Editing a minibinder against riboflavin kinase

An isoleucine on a loop of Thermococcus kodakarensis riboflavin kinase offers a hydrophobic foothold among charged neighbours. Our 94-residue minibinder starts out resting against it. All structures and binding outcomes here are predictions, with no affinity measurements behind them.

Target: MKKILMLIELSERNAIGRPVRITIRELADALNTSPQTVLRLLAELEDEGLIERKTEGRRTYIEILPKGLDFLQDICDKISNALSKGVIVGEVVSGLGEGAYYVRQYEPLIEEYLGFKPFPGTLNVKILFPKTVLDAVCNIRPVIIPGFVKDGRTFGDVKAYPVMIGGIKGAIVVPSRTIHPPRIAEIIAPVNLREALKLKDGDRVRLEVIQ

Starting binder: MTLRDKIADVIAELQEEGLISFRMQLRLAKMLMTDPEEFERLLDEVDEMKGSKGLKEFLEYEIDSDPDSFSEKQLKRIVKLFRKMKRLFKKMMQ

Predicted starting complex, target first:
């Protein structure tokens, strides 16, 4: 735990990809601990190859090494995975009303790639947990629904993430377009989810990712 | 202060301004240190996509950014900072 907090503190002081001048006293104050504890933590991180200390005159410089960046990245991945243990909690919101049109255009491909005929519409859910659509699906391999051209219009690829909601199998869809905020999940299903689950705006819903 | 240090400062600025995630800051820093060819490719792609339909999608999926929440000034800012890194990177590789 304290090694992680030390690396976070060094990161906040911009030791990512460059050496930063830092005193033991500054680190002890920042971590609310003793200078002796700071020296021990720095020695441990250095021995593990996570940081490098350099002295220039009386000044000490600390840089996080690539192995230390990997360690921080692994922590970020573990936190994201813990936040998305296949559980997504959100709040039903109104969409822009365009979901039905797009679902109709993709219907044959949705049936082919996801195995159900979709109700022509989407349930829109503001993600409360973990936080964003990307956080929720970051560790999930999507089903790729390929794009096509119809009536002179290009329809892009869509990433689909199978989920269960209220015992109903559906999918979160992430189109290549950029019109939706990353905190709003669009969900397709074989039924009208609002009617089937008696949902209204402001209701909380739970999604469980299927992998 | 080395040119690499200046690039790292731009990456930090991107993260501090909310234009990229902390995870992306770590990735860019490591990429600069261990795979500079891939780092340059990424900078070139952002520069080539200025004003294109694909810029926001690229930022979202390849740069781990949240462009749908960006103002016009923020979209210009992230491109400006990536171009600054490209200029610094070219000087560093000379």
């Amino acid at each position: 735990m304290k090694k992680i907090l030390m690396l976070i503190e060094l990161s906040e002081r911009n030791a990512i990809g460059r050496p930063v001048r830092i005193t033991i006293r500054e680190l002890a104050d920042a971590l609310n601990t003793s200078p002796q504890t700071v020296l021990r933590l720095l020695a441990e991180l250095e021995d593990e190859g996570l940081i490098e200390r350099k002295t220039e005159g009386r000044r000490t410089y600390i840089e996080i090494l690539p192995k230390g960046l990997d360690f921080l990245q692994d922590i970020c991945d573990k936190i994201s995975n813990a936040l998305s243990k296949g559980v997504i909690v959100g709040e039903v919101v109104s969409g822009l009303g365009e979901g039905a049109y797009y679902v109709r255009q993709y219907e044959p491909l949705i049936e082919e790639y996801l195995g159900f005929k979709p109700f022509p519409g989407t349930l829109n859910v503001k993600i409360l947990f973990p936080k964003t659509v990307l956080d929720a699906v970051c560790n999930i391999r999507p089903v790729i629904i390929p794009g096509f051209v119809k009536d002179g219009r290009t329809f892009g690829d869509v990433k689909a993430y199978p989920v269960m909601i209220g015992g109903i199998k559906g999918a979160i869809v992430v189109p290549s377009r950029t019109i939706h905020p990353p905190r709003i999940a669009e969900i397709i299903a074989p039924v009208n989810l609002r009617e089937a689950l008696k949902l209204k705006d402001g209701d909380r819903v739970r999604l469980e990712v299927i992998q | 202060m080395t040119l690499r240090d200046k690039i790292a400062d731009v990456i930090a600025e991107l993260q501090e301004e909310g234009l990229i995630s902390f995870r992306m800051q770590l990735r860019l820093a490591k990429m600069l240190m261990t795979d500079p060819e891939e780092f340059e490719r990424l900078l070139d792609e952002v520069d080539e996509m200025k004003g294109s339909k694909g810029l926001k999608e690229f930022l979202e999926y390849e740069i781990d950014s949240d462009p749908d929440s960006f103002s016009e000034k923020q979209l210009k800012r992230i491109v400006k900072l990536f171009r600054k890194m490209k200029r610094l990177f070219k000087k560093m590789m000379q």

On binder helix 2, F22, Q25 and L26 surround that isoleucine, target I16, while R23 and K30 pair with target D77 and D70. On helix 1, R4 and D9 pair with target E63 and R18. Each mutant is built on and compared with the reference, the best design so far, and its edits carry forward only if it becomes the new reference.

Mutant 1. Problem: What does M1S+A29V+I63L do? Solution: Predicted binding is essentially unchanged. On helix 2, valine rests against target I16 and L69, which alanine only grazed, but helix 1 loses some packing against target R18. Neither S1 nor L63 of the binder holds a contact.

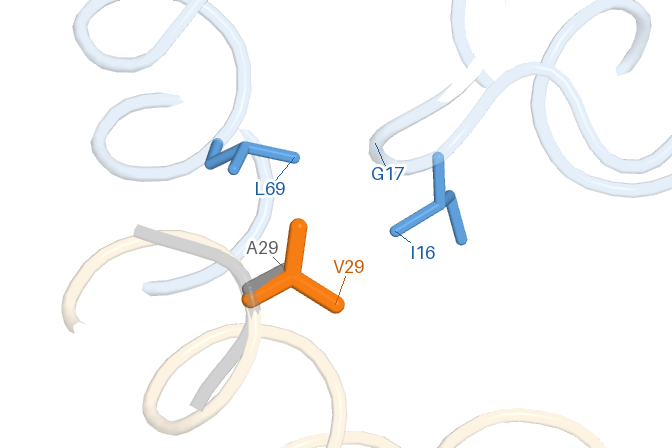
A29V beside target I16, G17 and L69, with the old side chain gray, the new one orange and target residues blue. Only one of the repeated predictions is pictured each time, with dashes for its possible hydrogen bonds; the discussion ignores those that don't recur across predictions.

Mutant 2. Problem: How does L3E+D64N fare? Solution: Predicted affinity stays about level. The pose shifts, and binder loop residue 64, previously free, meets target L134. Position 3 on helix 1 remains out of contact.

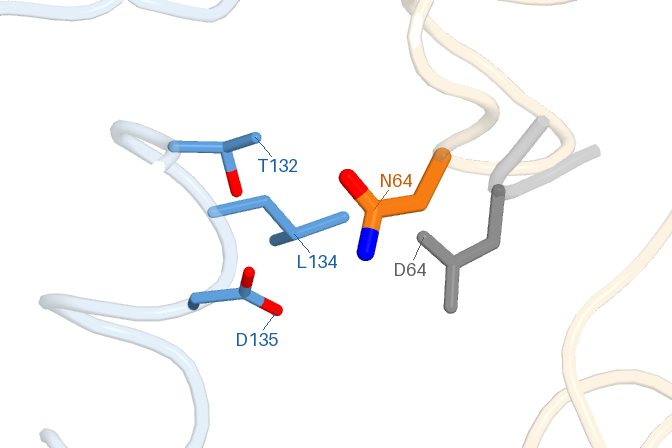
D64N near target T132, L134 and D135.

Mutant 3. Problem: What follows from E45A+V79A? Solution: There is no clear predicted gain or loss. These positions, on binder helices 3 and 5, engage the target neither before nor after, which may explain why trimming them is tolerated.

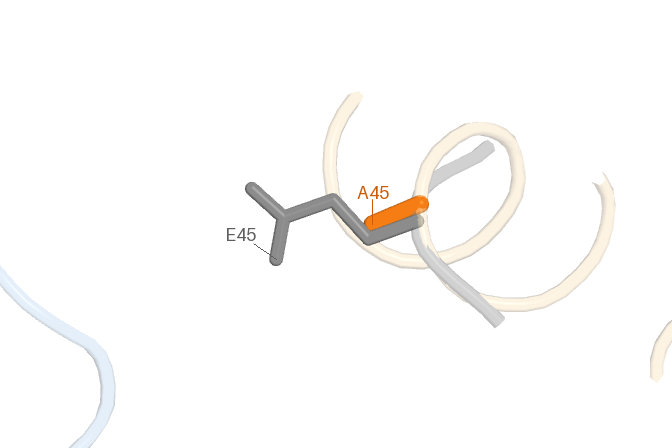
E45A, with no target residue close enough to show.

Mutant 4. Problem: What about M1S+E16Q? Solution: Predicted binding hardly moves. Glutamine on helix 1 turns a glancing contact with target N14 into a hydrogen bond, while serine gives up methionine's faint touch on target R18.

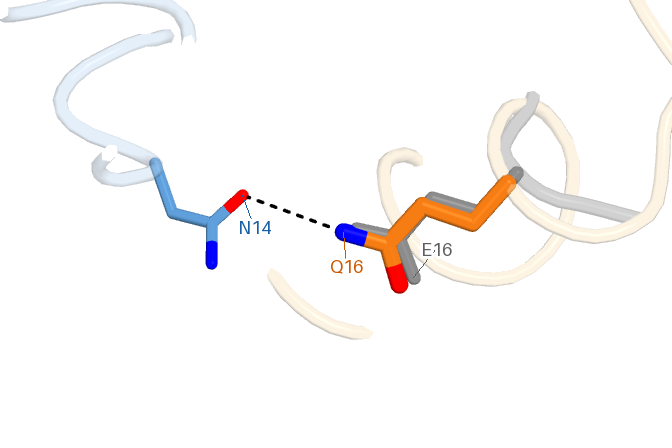
E16Q beside target N14.

Mutant 5. Problem: How does R23K+D68I compare? Solution: Predicted affinity is similar. Lysine preserves the positive charge and the salt bridge to target D77. In a shifted pose, the loop's new isoleucine reaches target K159, but some packing against target I16 and R18 disappears.

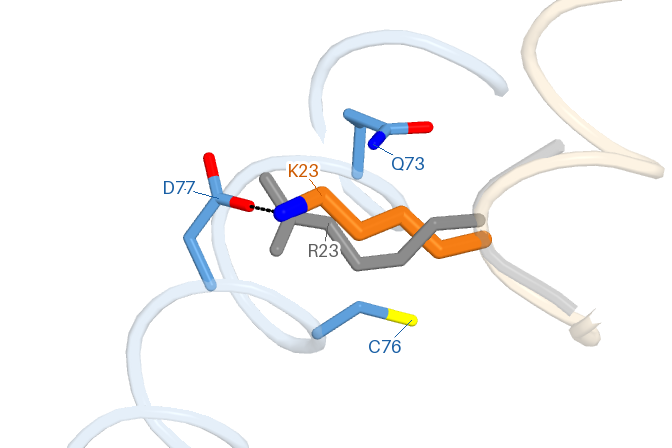
R23K with target Q73, C76 and D77.

Mutant 6. Problem: What happens with E16K+E60F? Solution: Predicted binding is improved, making this the reference. On helix 4, glutamate 60 had no partner, whereas phenylalanine lies against target R183. Lysine 16 loses a faint contact with target N14. An aromatic ring suits arginine's flat, charged end and could explain the gain, though neither edit is tested alone.

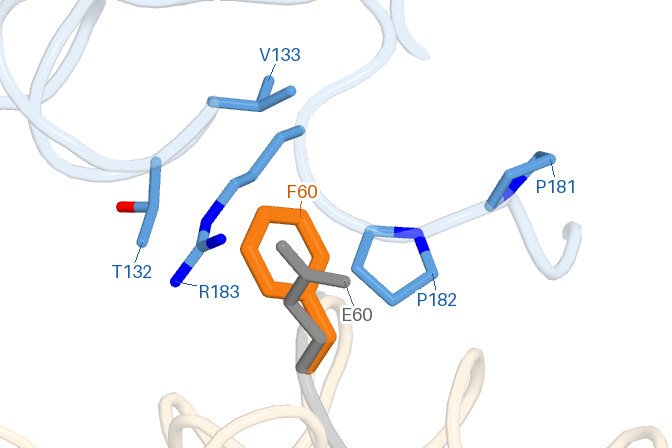
E60F near target T132, P181, P182 and R183.

Mutant 7. Problem: Where does F22M+F58L lead? Solution: To a large predicted loss, with no reliable placement of the binder. Binder F22 sat against target S11, I16 and C76, and flexible methionine may replace its ring poorly. F58, on helix 4, had no target contact but might support the fold.

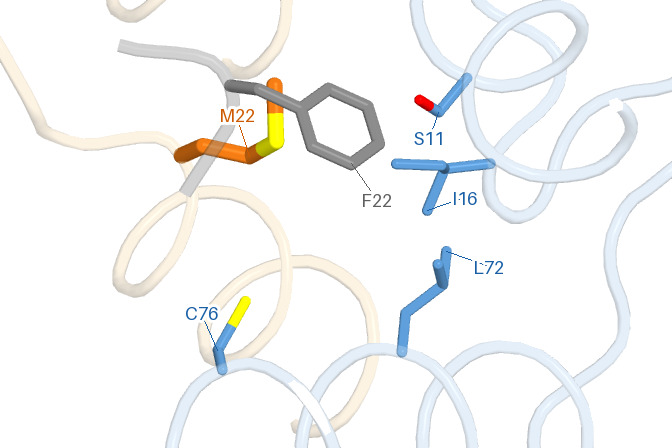
F22M with target S11, I16, L72 and C76.

Mutant 8. Problem: What does D5E+K56L+E57L bring? Solution: Little changes in predicted binding. The longer glutamate 5 keeps target R18 and adds P19. On helix 4, L56 stays free and L57 gains target P181, while F60 leaves target R183, perhaps an even trade.

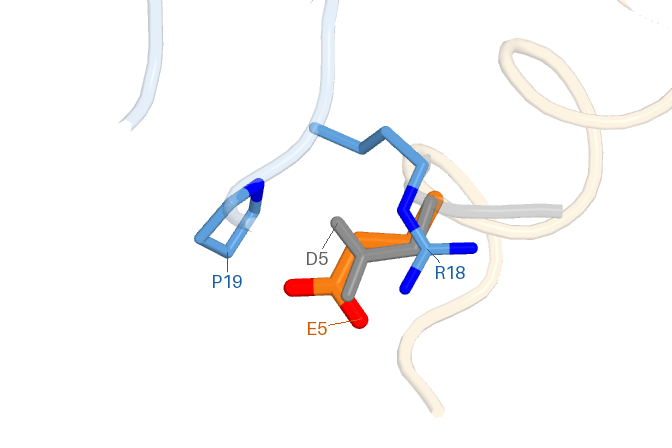
D5E beside target R18 and P19.

Mutant 9. Problem: How does V46F+K86R turn out? Solution: Predicted affinity is higher, and both edits join the reference. Neither position, on binder helices 3 and 5, has a lasting target contact before or after, so the contacts do not explain this result.

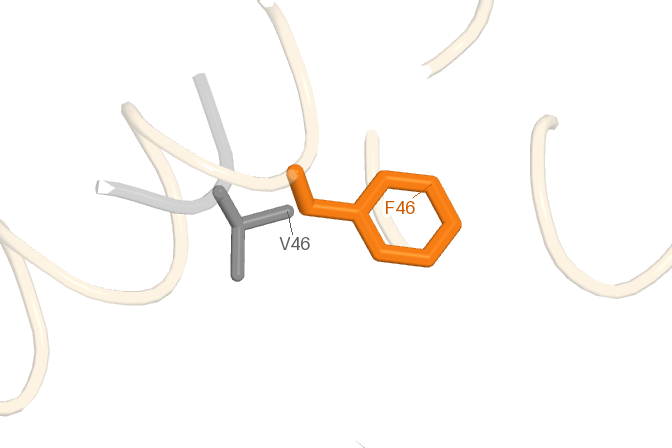
V46F, with no target residue near enough to draw.

Mutant 10. Problem: What is the effect of A8E+F22L? Solution: Predicted binding is sharply reduced, and no trustworthy pose emerges. Binder A8 fitted against target G17 and R18, where glutamate may be too bulky. The F22 ring is also removed again, so either edit could be responsible.

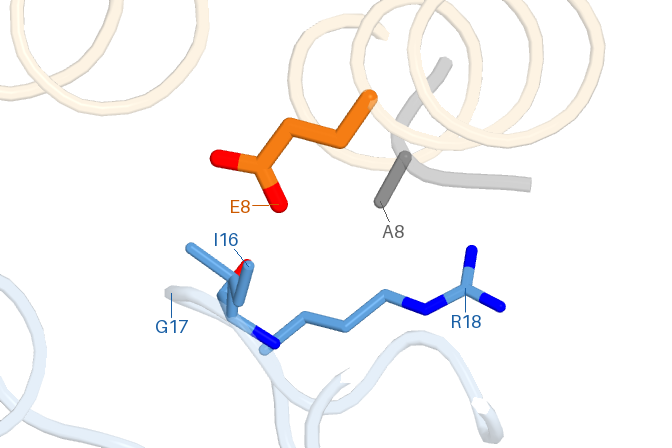
A8E with target I16, G17 and R18.

Mutant 11. Problem: What does M1S+A29V do in this reference? Solution: Predicted affinity holds roughly steady. As in mutant 1, serine loses a light touch on target R18 and valine meets target I16 and L69. The pose shifts, and binder F60 parts from target R183.

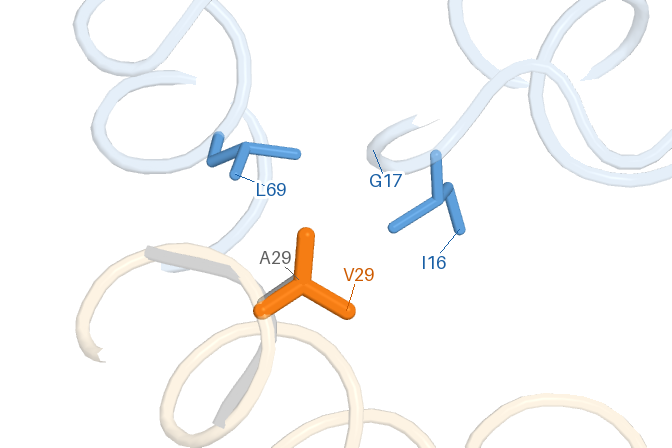
A29V near target I16, G17 and L69.

Mutant 12. Problem: How does D9Q+R23Y+L26S fare? Solution: The predicted loss is large, leaving no dependable pose. The edits remove the charges that paired binder D9 with target R18 and binder R23 with target D77 and D135. Small, polar serine also replaces the leucine lying against target L72 and Q73. Any of these could matter.

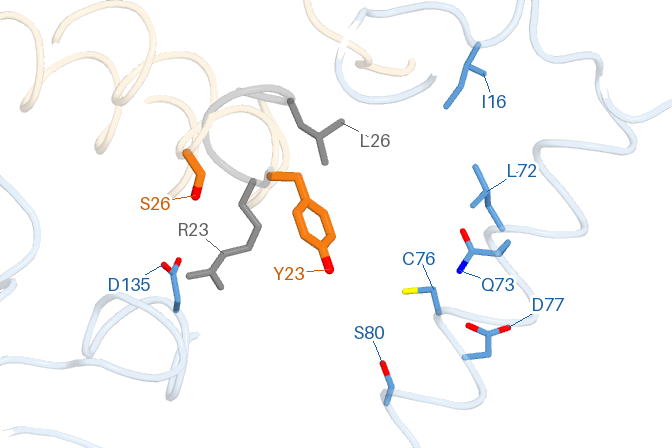
R23Y+L26S among target I16, L72, Q73, C76, D77 and D135.

Mutant 13. Problem: What comes of E62R+S65T? Solution: Predicted binding is about the same. Arginine on helix 4 drops glutamate's hydrogen bond to target H180, suggesting that bond is dispensable. The loop's threonine now brushes target R183.

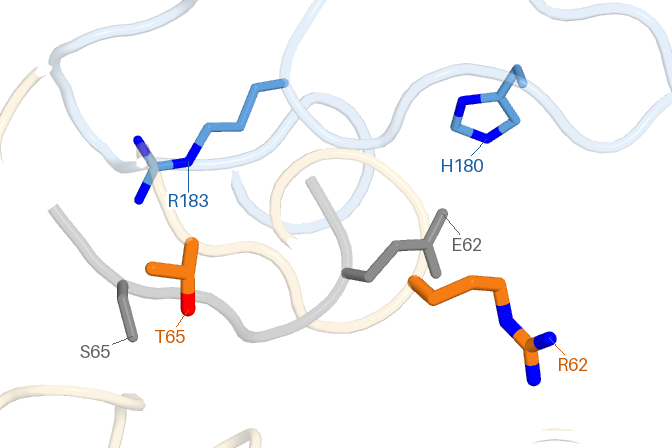
E62R+S65T with target H180 and R183.

Mutant 14. Problem: What about R27I+T34W? Solution: Predicted affinity is far lower, and the binder cannot be placed with confidence. On helix 2, R27 only skimmed target Q73, while T34 rested on target P66. Tryptophan may crowd that spot, although its effect cannot be separated from R27I.

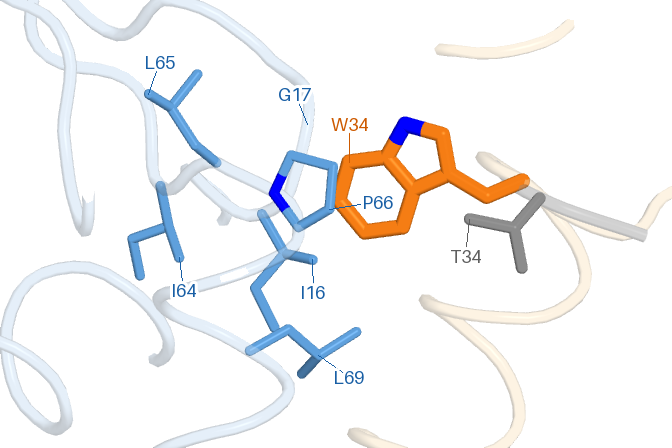
T34W near target I64, L65, P66 and L69.

Mutant 15. Problem: How does K16Q+M33I compare? Solution: It leaves predicted binding practically unchanged. Glutamine again hydrogen-bonds to target N14, which lysine only grazed. On helix 2, branched isoleucine exchanges methionine's packing against target P66 for light touches on target G17, E63, P66 and L69.

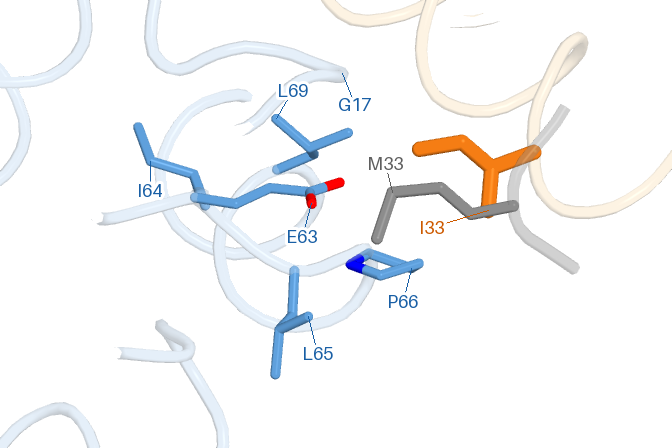
M33I with target G17, E63, P66 and L69.

Mutant 16. Problem: What happens with D5M+D9W? Solution: A slight predicted loss results. Methionine 5 contacts target P19 instead of R18. Tryptophan 9 still leans on target R18 but cannot form aspartate's salt bridge, a plausible source of the cost.

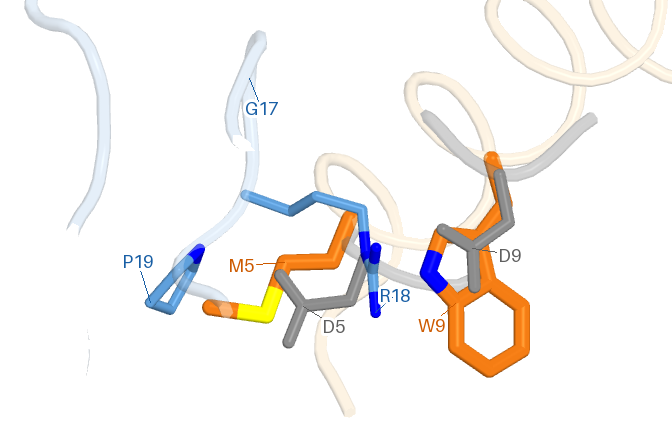
D5M+D9W beside target G17, R18 and P19.

Mutant 17. Problem: What does D5A+D64N+K76E do? Solution: It gives a predicted gain and becomes the reference. Alanine 5 loosens the contact with target R18, and asparagine 64 trades a salt bridge to target K131 for packing against target T132. E76, on helix 5, stays out of contact, while binder F60 picks up target P182. The cause is unclear, especially as mutant 2 included D64N without benefit.

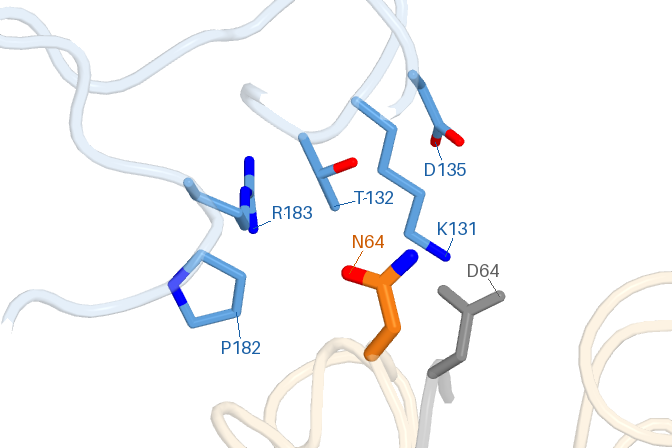
D64N near target K131, T132, D135, P182 and R183.

Mutant 18. Problem: Where does Q25I+Y61L lead? Solution: Predicted binding is greatly reduced. Isoleucine 25 only grazes target I16, where glutamine packed. On helix 4, Y61 lay along target I179, H180 and P181, but in the shifted pose leucine meets target R141 and I144 instead. Weakening either original contact may let the binder slide.

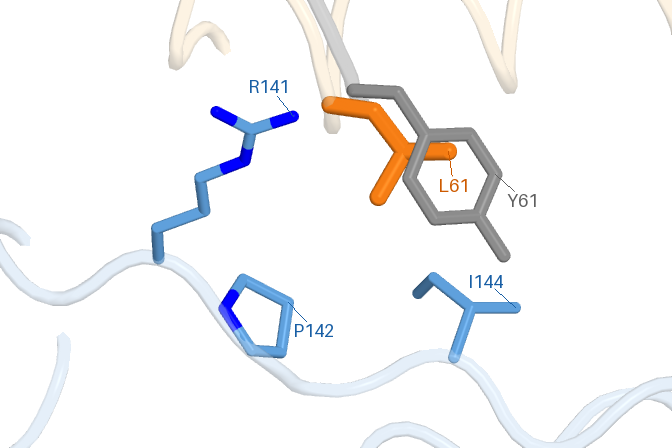
Y61L with target R141, P142 and I144.

The best design overall is mutant 17, carrying D5A+E16K+V46F+E60F+D64N+K76E+K86R. Its predicted binding is much improved over the start, and its interface is modelled with moderate confidence.

Final binder: MTLRAKIADVIAELQKEGLISFRMQLRLAKMLMTDPEEFERLLDEFDEMKGSKGLKEFLFYEINSDPDSFSEKQLERIVKLFRKMRRLFKKMMQ

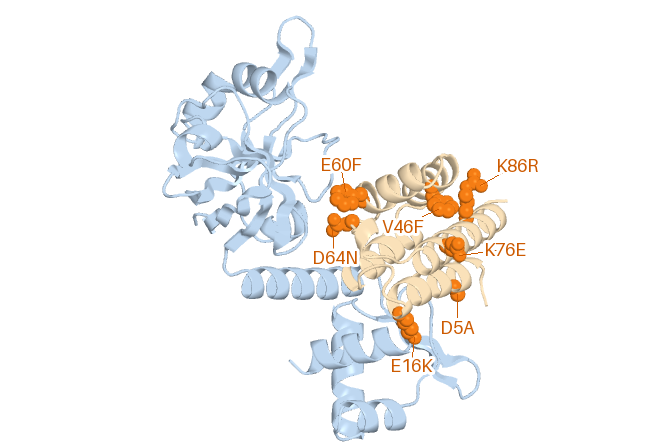
The final complex, with the target pale blue, the binder pale orange and side chains that differ from the start as orange spheres.

What does this target want? The predictions favor keeping the core on binder helix 2: aromatic F22, glutamine Q25 and hydrophobic L26 around target I16. Complementary charges surround it, with binder R4 facing target E63, D9 facing target R18, a positive residue at 23 facing target D77, and K30 facing target D70. R4 and K30 are never edited, so their case rests on modelled contacts alone. Aromatic rings at binder 60 and 61 add a second patch along the target loop from I179 to P182.

The predictions also favor a small side chain at binder 8 and a modest one at 34. They argue against adding bulk there, removing the rings at 22 or 61, or stripping the charges at 9 and 23, though each warning comes from combined edits. Extra contacts at binder 16 or 29 bring no clear predicted gain in the mutants that introduce Q16 or V29.